# A minibinder on the helices of PriC

We began with a 63-residue minibinder that laid its first two helices against a helical surface of the restart primosome assembly protein PriC, from Pasteurellaceae.

The target sequence: MTFKNSIHHELAIFEPYLAQSITIYTHCFSQQTQTVQQFVNEIEQTAQILSKLTQNDMAEFYSDRLILQYRTLQKGIERLKNKTHQNEKMRKKFQSSYRFPKNIHAMRPSKRLEEYKKALRLLNDKISWIIEQGYDAQTMDDKTYWQIKLQETDFRKQKCLDAIEKTEEELLKSR

The starting binder: MNSEAVRTLLRHLARADMQEARFIVVILKALVGREGTIEHYREVVKGDSNITEEELIRLLDES

Here is the predicted structure of the unmutated complex.
């Protein structure tokens, strides 16, 4: 795996938040207020600069800048989540009787696929429900809460779809 | 020069949580490789780290 691809992979934790705008006051980005996507793009750019530096005095500078960029973005997203935090007792919760198995990886592929498809149906139902909550929300803080929940749930759905595809591949190879 | 970048990254690693450590390890592996990372870690960190040597080796093998 190339360095660029490895860095891109490690930045995947930010994917649920890419559309959100945040402010980072530390002077390690080109602008203090940007979307998370724009901040992630700058981190990738700094990593590319570092990857091209060989025996250069600037290697320490860009190493330090890269880590500071990552750390401050991570903290900025945590502040975003805290700022939009509401007392969860006051918000409706999605209800489901389905429990994802702890031992999913010990199951044979046909059984794992069945469980992933059940999880997918749950996630689709949850997404529809979250959309309704956001549509019905009365305040901007509540609308933002549901928008973040939608993005987080869609990310889980994408991981579930990836797991389904991988498991289907395993079953085809076993034939 | 490359040595100063590696030492800077290892000082950050010593105070990192696991998620930040994963990111740092990807960079270290690219700069000095698996064995180089372990060698420099032993020299620079000397056991004062949130990330243990066993955890570092696991992260290197996962990357």
């Amino acid at each position: 795996m190339t360095f660029k691809n490895s860095i891109h992979h490690e930045l995947a934790i930010f994917e649920p938040y890419l559309a959100q705008s945040i402010t980072i006051y530390t002077h390690c980005f080109s602008q203090q207020t940007q979307t998370v996507q724009q901040f992630v793009n700058e981190i990738e750019q700094t990593a590319q600069i570092l990857s091209k530096l060989t025996q250069n005095d600037m290697a320490e500078f860009y190493s330090d800048r890269l880590i500071l960029q990552y750390r401050t973005l991570q903290k900025g997203i945590e502040r975003l989540k805290n700022k939009t935090h509401q007392n969860e007792k006051m918000r409706k919760k999605f209800q489901s009787s389905y429990r994802f198995p702890k031992n999913i990886h010990a199951m044979r592929p046909s059984k794992r696929l069945e469980e992933y498809k059940k999880a997918l149906r749950l996630l689709n139902d949850k997404i529809s429900w979250i959309i309704e909550q956001g549509y019905d929300a009365q305040t901007m803080d509540d609308k933002t809460y549901w928008q973040i929940k939608l993005q987080e749930t869609d990310f889980r759905k994408q991981k579930c779809l990836d797991a389904i595809e991988k498991t289907e591949e395993e079953l085809l190879k076993s034939r | 020069m490359n040595s100063e970048a590696v030492r800077t990254l290892l000082r950050h690693l010593a105070r990192a949580d696991m998620q930040e450590a994963r990111f740092i390890v990807v960079i270290l592996k690219a700069l000095v490789g698996r064995e180089g990372t372990i060698e420099h870690y032993r020299e620079v960190v000397k056991g004062d780290s949130n990330i243990t040597e066993e955890e570092l080796i696991r992260l290197l093998d996962e990357s």

The binder's first helix placed Thr8, Leu9 and His12 along the target stretch from Glu60 to Arg71. Its second helix set Phe23, Val26 and Ile27 against a largely hydrophobic patch, while Glu20 and Arg22 formed salt bridges with target Arg71 and Glu10, respectively.

All structures and effects here came from computation, with no experiment behind them. Each step was built on the best design so far, which I will call the reference, and was compared with it.

## The hydrophobic patch and its polar rim

The first step, F23M, was disfavored by the calculation. The binder's phenylalanine had rested against target Ile7, Leu11, Leu66, Ile67 and Tyr70, and methionine kept only Leu11 and Tyr70. A slender, flexible chain probably filled this space less well than the ring.

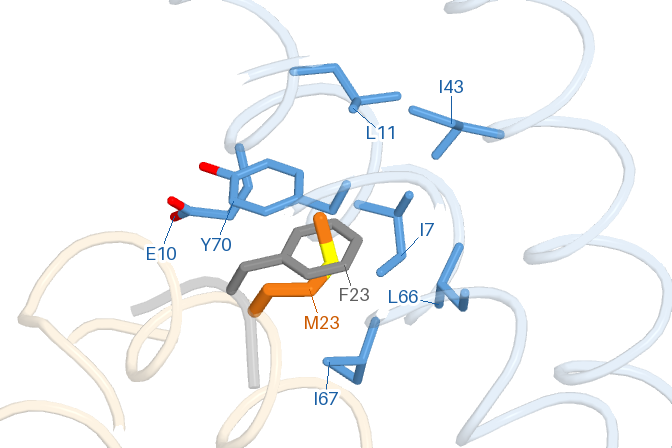
F23M among target residues including Ile7, Leu11 and Tyr70, with the old side chain in gray, the new one in orange and the target's residues in blue. In every panel, a dashed line is a polar contact in that particular model; the text counts only contacts that most of the models share.

With H12M, the design was predicted to bind far worse. Methionine still leaned on target Ile67, but it could not reproduce the histidine's hydrogen bonds to Asp64 and Arg71. That suggested that this position needed polar interactions beyond simple hydrophobic contact.

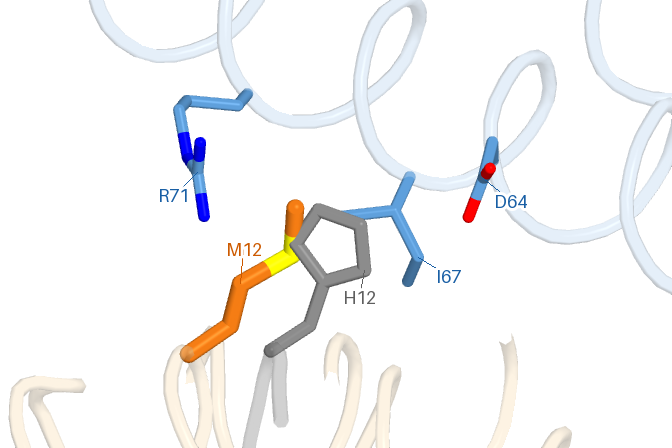
H12M beside target Asp64, Ile67 and Arg71.

Next came I24V/I27W, computed to be strongly unfavorable. Binder Val24 retained the contact with target Ile67. Trp27 kept target Leu66, added Phe3 and Leu50, and hydrogen-bonded to Ser63. The added contacts did not explain the loss; the bulky indole may have been hard to accommodate, but neither replacement was tested alone.

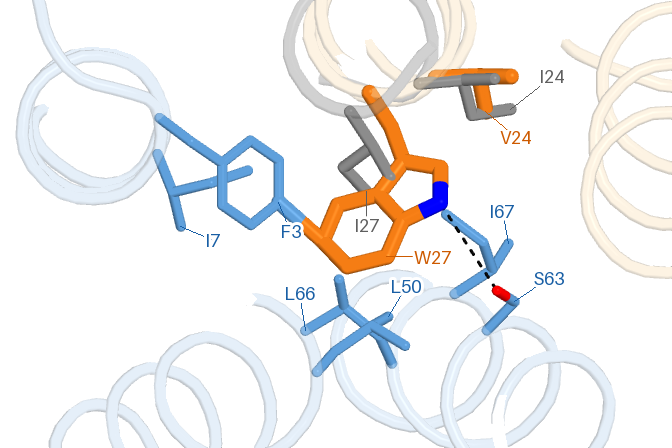
I24V/I27W with target Phe3, Leu50, Ser63, Leu66 and Ile67.

The replacement F23L left predicted binding about the same. Leucine held on to only target Ile7 and Tyr70, while binder Ile27 gained a contact with target Leu50. A branched hydrophobic chain apparently substituted for the ring better than methionine had, though the contacts alone did not show why. The starting design remained the reference.

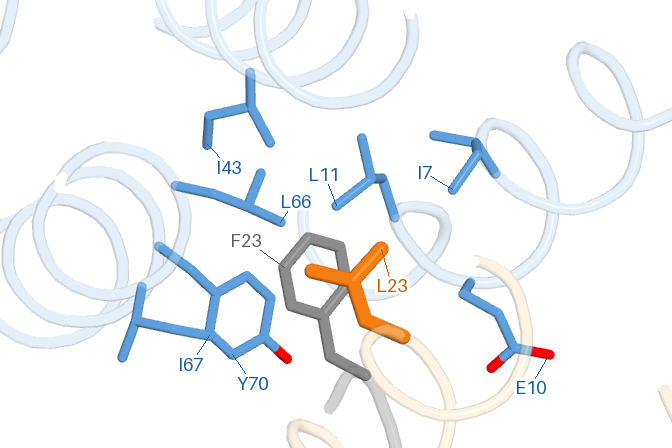
F23L surrounded by target Ile7, Leu11, Leu66, Ile67 and Tyr70.

Reversing a charge with E20K was heavily disfavored by the calculation. Lysine still lay against target Tyr70, but the salt bridge to Arg71 disappeared, as did the hydrogen bond from binder His12 to that arginine. Placing a positive charge next to another was a likely cause.

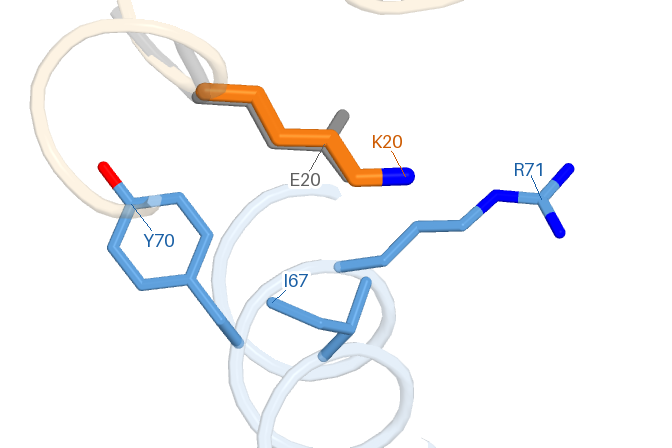
E20K near target Ile67, Tyr70 and Arg71.

Back on the first helix, H12E was predicted to bind worse. Glutamate formed a salt bridge with target Arg71, but gave up the hydrogen bond to Asp64 and the contact with Ile67. An acid could suit the arginine while repelling the aspartate, whereas histidine had engaged both.

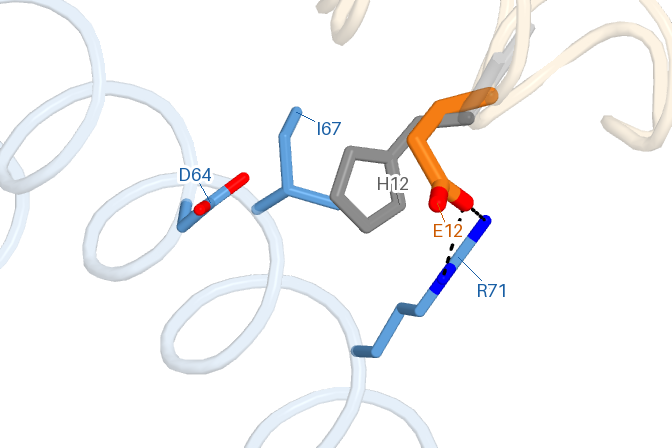
H12E with target Asp64, Ile67 and Arg71.

## The amino-terminal edge and the central patch

The step E4F was computed to be neutral. It removed a negative charge near target Glu60 and laid a ring against Asn56. Farther along, binder Asp17 and Gln19 picked up contacts with target Gln74. None of this yielded a net gain, so the original repulsion was perhaps minor.

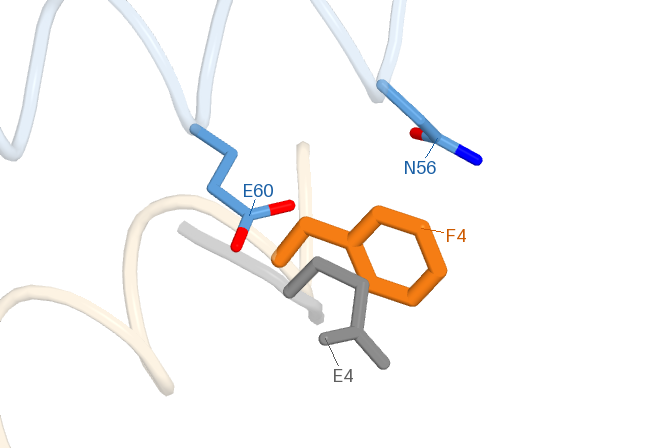
E4F beside target Asn56 and Glu60.

The calculation strongly disfavored F23K. The variant could not be placed reliably on the target, so there were no new contacts to interpret. Presumably it was costly to bring a charged amine among target Ile7, Leu11, Leu66 and Ile67, where the ring had sat.

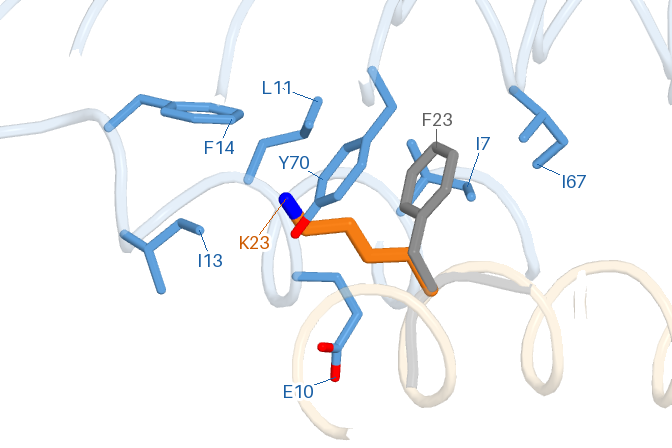
F23K, overlaid on the reference pose, with target Ile7, Leu11, Phe14, Ile67 and Tyr70.

At the tip of the chain, M1K made no real difference to the prediction. Methionine had only grazed target Thr54 and Asn56, and lysine found no lasting partner. Binder Ala5 lost its contact with target Ala59 at no apparent cost, and the reference stayed as it was.

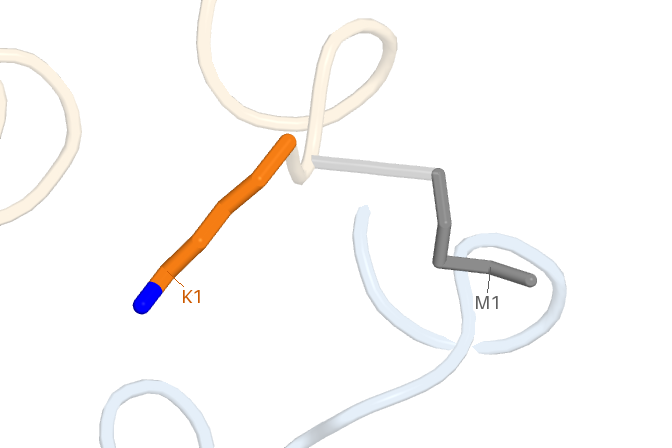
M1K, with the old binder overlaid on the new pose and no target residue near enough to draw.

## The second helix and the loop before it

The pair E20Q/A30H was favored by the calculation and became the new reference. Binder Gln20 gave up the salt bridge but lay against target Tyr70, Arg71 and Gln74, hydrogen-bonding to the last. Binder Asp17 also gained a hydrogen bond to Gln74. His30 touched target Phe3, as alanine had. The new polar network was a plausible reason, although the credit could not be divided between the replacements.

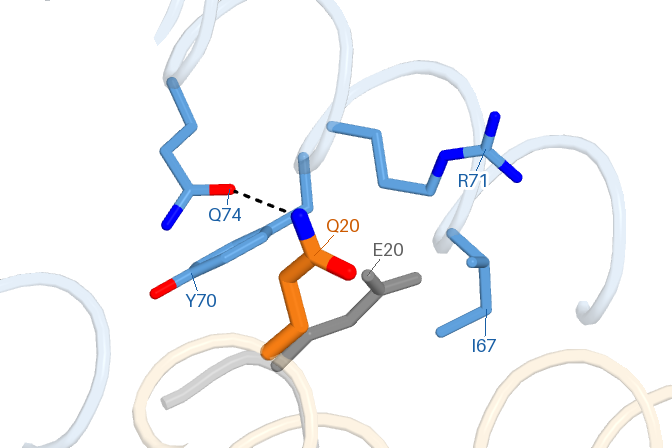
E20Q with target Ile67, Tyr70, Arg71 and Gln74.

On this reference, R22H was predicted to bind about equally well and was not kept. The arginine's salt bridge to target Glu10 gave way to a glancing contact, while binder Glu4 came against target Glu60. The bridge seemed to contribute little, as often happens when water competes for the charges.

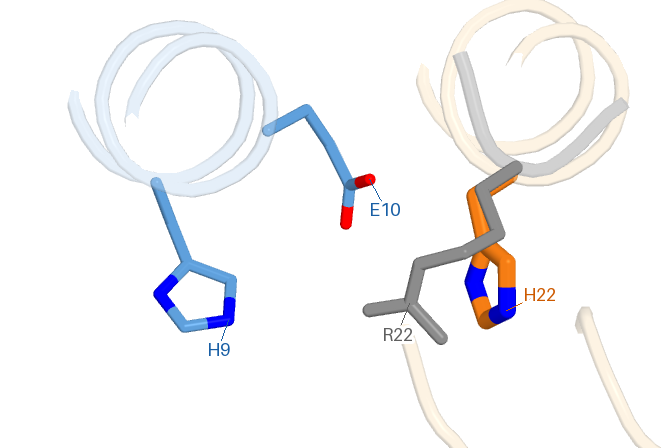
R22H beside target His9 and Glu10.

In the binder's loop, D17M was computed to be unfavorable. The hydrogen bond to target Gln74 vanished, and methionine made no stable contact in its place. Binder His12 also lost target Asp64 and Ile67. New hydrogen bonds elsewhere, from binder Gln19 to target Glu10 and from binder His30 to the target's Leu50 backbone, did not compensate. The aspartate may have helped keep the first helix seated.

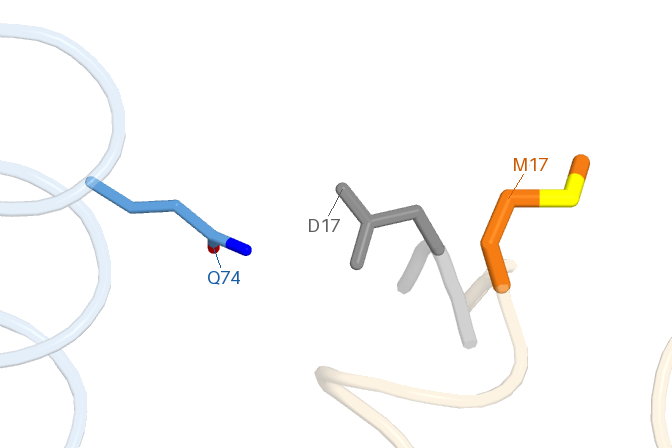
D17M next to target Gln74.

The calculation was indifferent to R22N. Like histidine, asparagine only brushed target Glu10, which again suggested that the salt bridge there was dispensable. The reference kept its arginine.

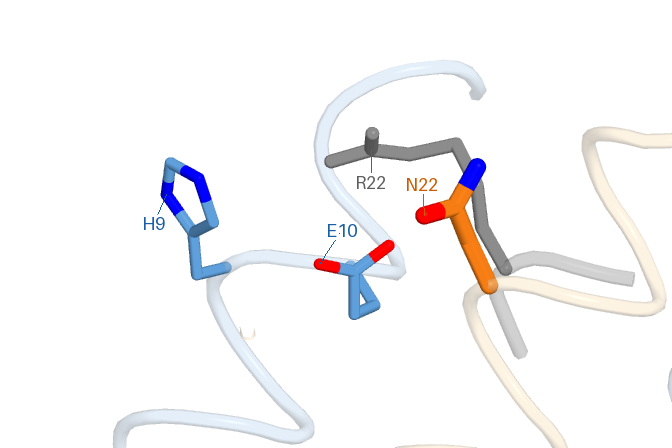
R22N beside target His9 and Glu10.

Shortening a side chain with I27V gave a design predicted to bind better, and it became the reference. Valine retained target Phe3 and Leu66 while letting go of Ile67, and binder Thr8 regained contact with target Asp64. The smaller branched residue may have let the helices settle more comfortably.

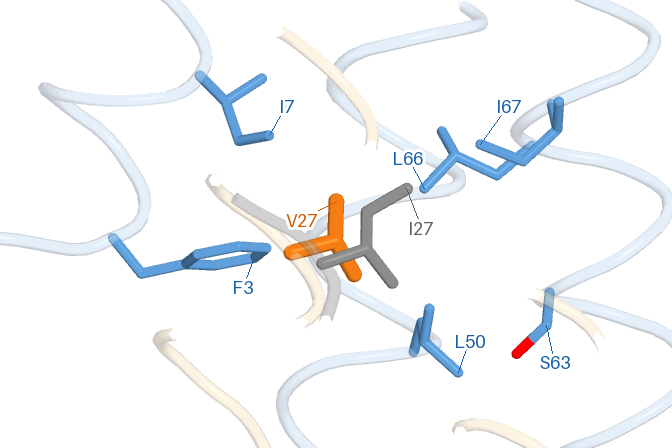
I27V among target Phe3, Ile7, Leu50, Leu66 and Ile67.

The combination M1R/F23D was computed to be highly unfavorable, and it produced no trustworthy model of the complex. Binder Met1 had been peripheral, whereas Phe23 had reached across the hydrophobic patch, by now including target Ile43. Given the earlier lysine results at both positions, I would suspect the aspartate, though this step did not isolate it.

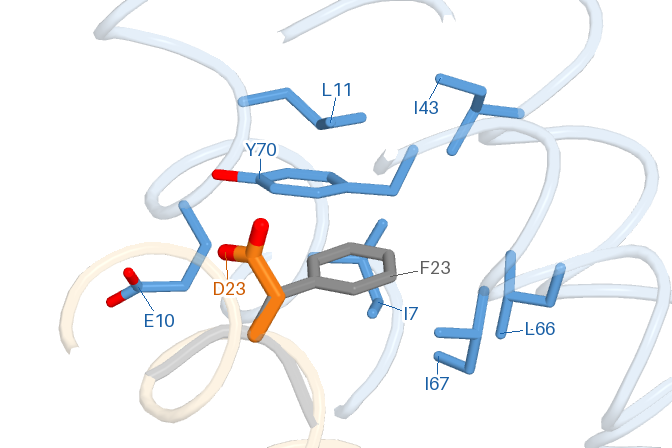
F23D, overlaid on the reference pose, with target Ile7, Leu11, Ile43, Leu66 and Tyr70.

Then came V32A, which the calculation favored and which was carried forward. Neither valine nor alanine made a persistent contact with the target. Elsewhere, binder Ala5, Thr8 and Val26 lost contacts with target Ala59, Asp64 and Phe3, respectively. The contacts did not account for this gain.

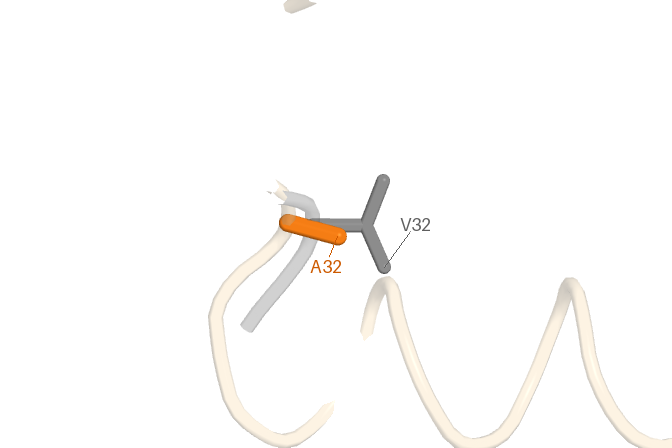
V32A, with no target residue near enough to draw.

## Across the face of both helices

With R11N/F23A, the design was predicted to bind worse. Binder Arg11 had formed a salt bridge with target Glu60, and asparagine made no lasting contact. Ala23 kept only target Tyr70 from the ring's broad footprint. New hydrogen bonds from the binder's amino terminus to target Gln55 and Asn56 did not make up the difference. Either replacement, or both, could have been responsible.

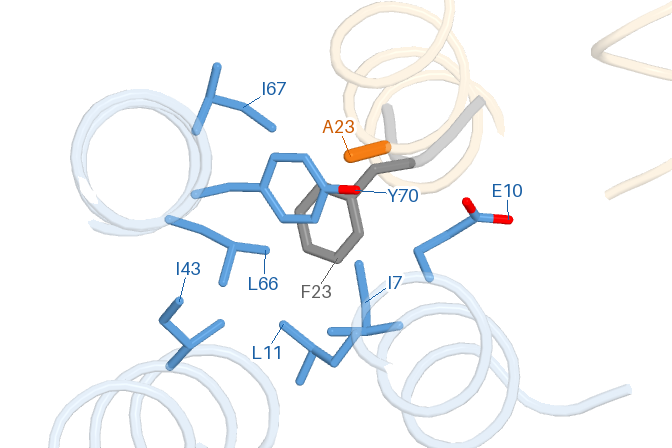
F23A facing target Ile7, Leu11, Ile43, Leu66, Ile67 and Tyr70.

The pair R15K/V26A came out about level in the calculation and was not retained. Binder Arg15 had stood near the like charge of target Arg71, which lysine only skimmed. Ala26 largely withdrew from valine's contacts with target Ser6, Ile7 and Glu10. Both effects may have been small, or they may have cancelled.

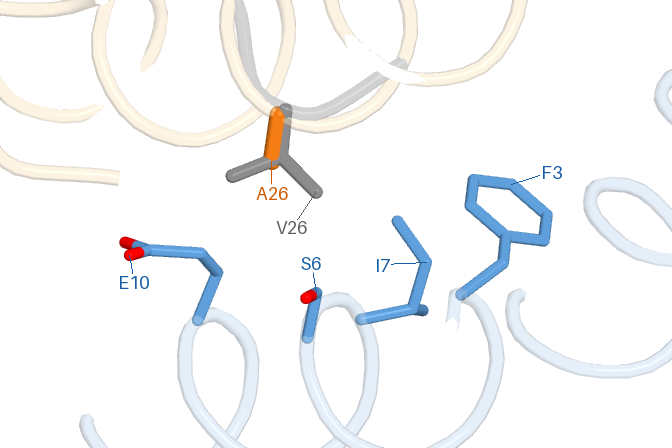
V26A with target Phe3, Ser6, Ile7 and Glu10.

Enlarging a side chain with L31W was neither favored nor disfavored by the calculation, so the reference stood. Leucine had scarcely reached target Leu50 and Ser51. Tryptophan spread over Leu50, Leu53 and Ala59 and hydrogen-bonded to Ser63. Meanwhile, contacts along the first helix shifted and binder Phe23 lost target Ile43, so the added surface may have been offset elsewhere.

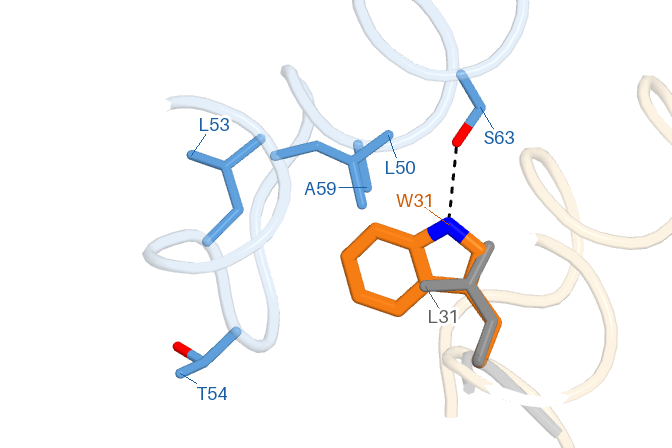
L31W, with the old binder overlaid on the new pose, near target Leu50, Leu53, Ala59 and Ser63.

## The interface as a whole

The best design of the series carried E20Q/I27V/A30H/V32A. It was predicted to bind far better than the start, and its interface was modelled with confidence.

Its sequence: MNSEAVRTLLRHLARADMQQARFIVVVLKHLAGREGTIEHYREVVKGDSNITEEELIRLLDES

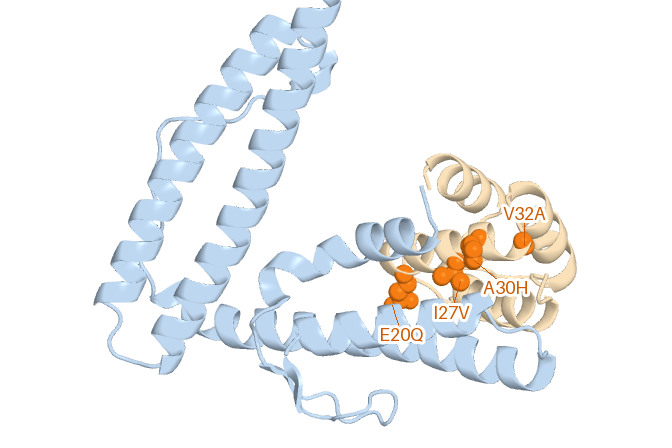
The whole final complex, with the target in pale blue, the binder in pale orange and the side chains that differ from the start as orange spheres.

So what did this target want? At the center, the predictions favored a substantial hydrophobic side chain at binder position 23, facing target Ile7, Leu11, Leu66, Ile67 and Tyr70. Phenylalanine served, leucine did about as well, and methionine fell short. Beside it, at position 27, they preferred compact valine to isoleucine against target Phe3 and Leu66.

At the rim, they favored hydrogen-bonding partners: binder His12 for target Asp64 and Arg71, and binder Asp17 for target Gln74. Binder Gln20 joined that network and was favored together with His30, which lay against target Phe3 and Ser51. Alanine was preferred to valine at binder position 32 for reasons the contacts did not reveal, while positions 1, 4 and 22 tolerated the single replacements tried.

The predictions argued against a charge at position 23, lysine at position 20 beside target Arg71, and giving up the hydrogen bonds at positions 12 and 17. Nor did they reward bulk for its own sake, since neither tryptophan variant turned its extra contacts into better predicted binding.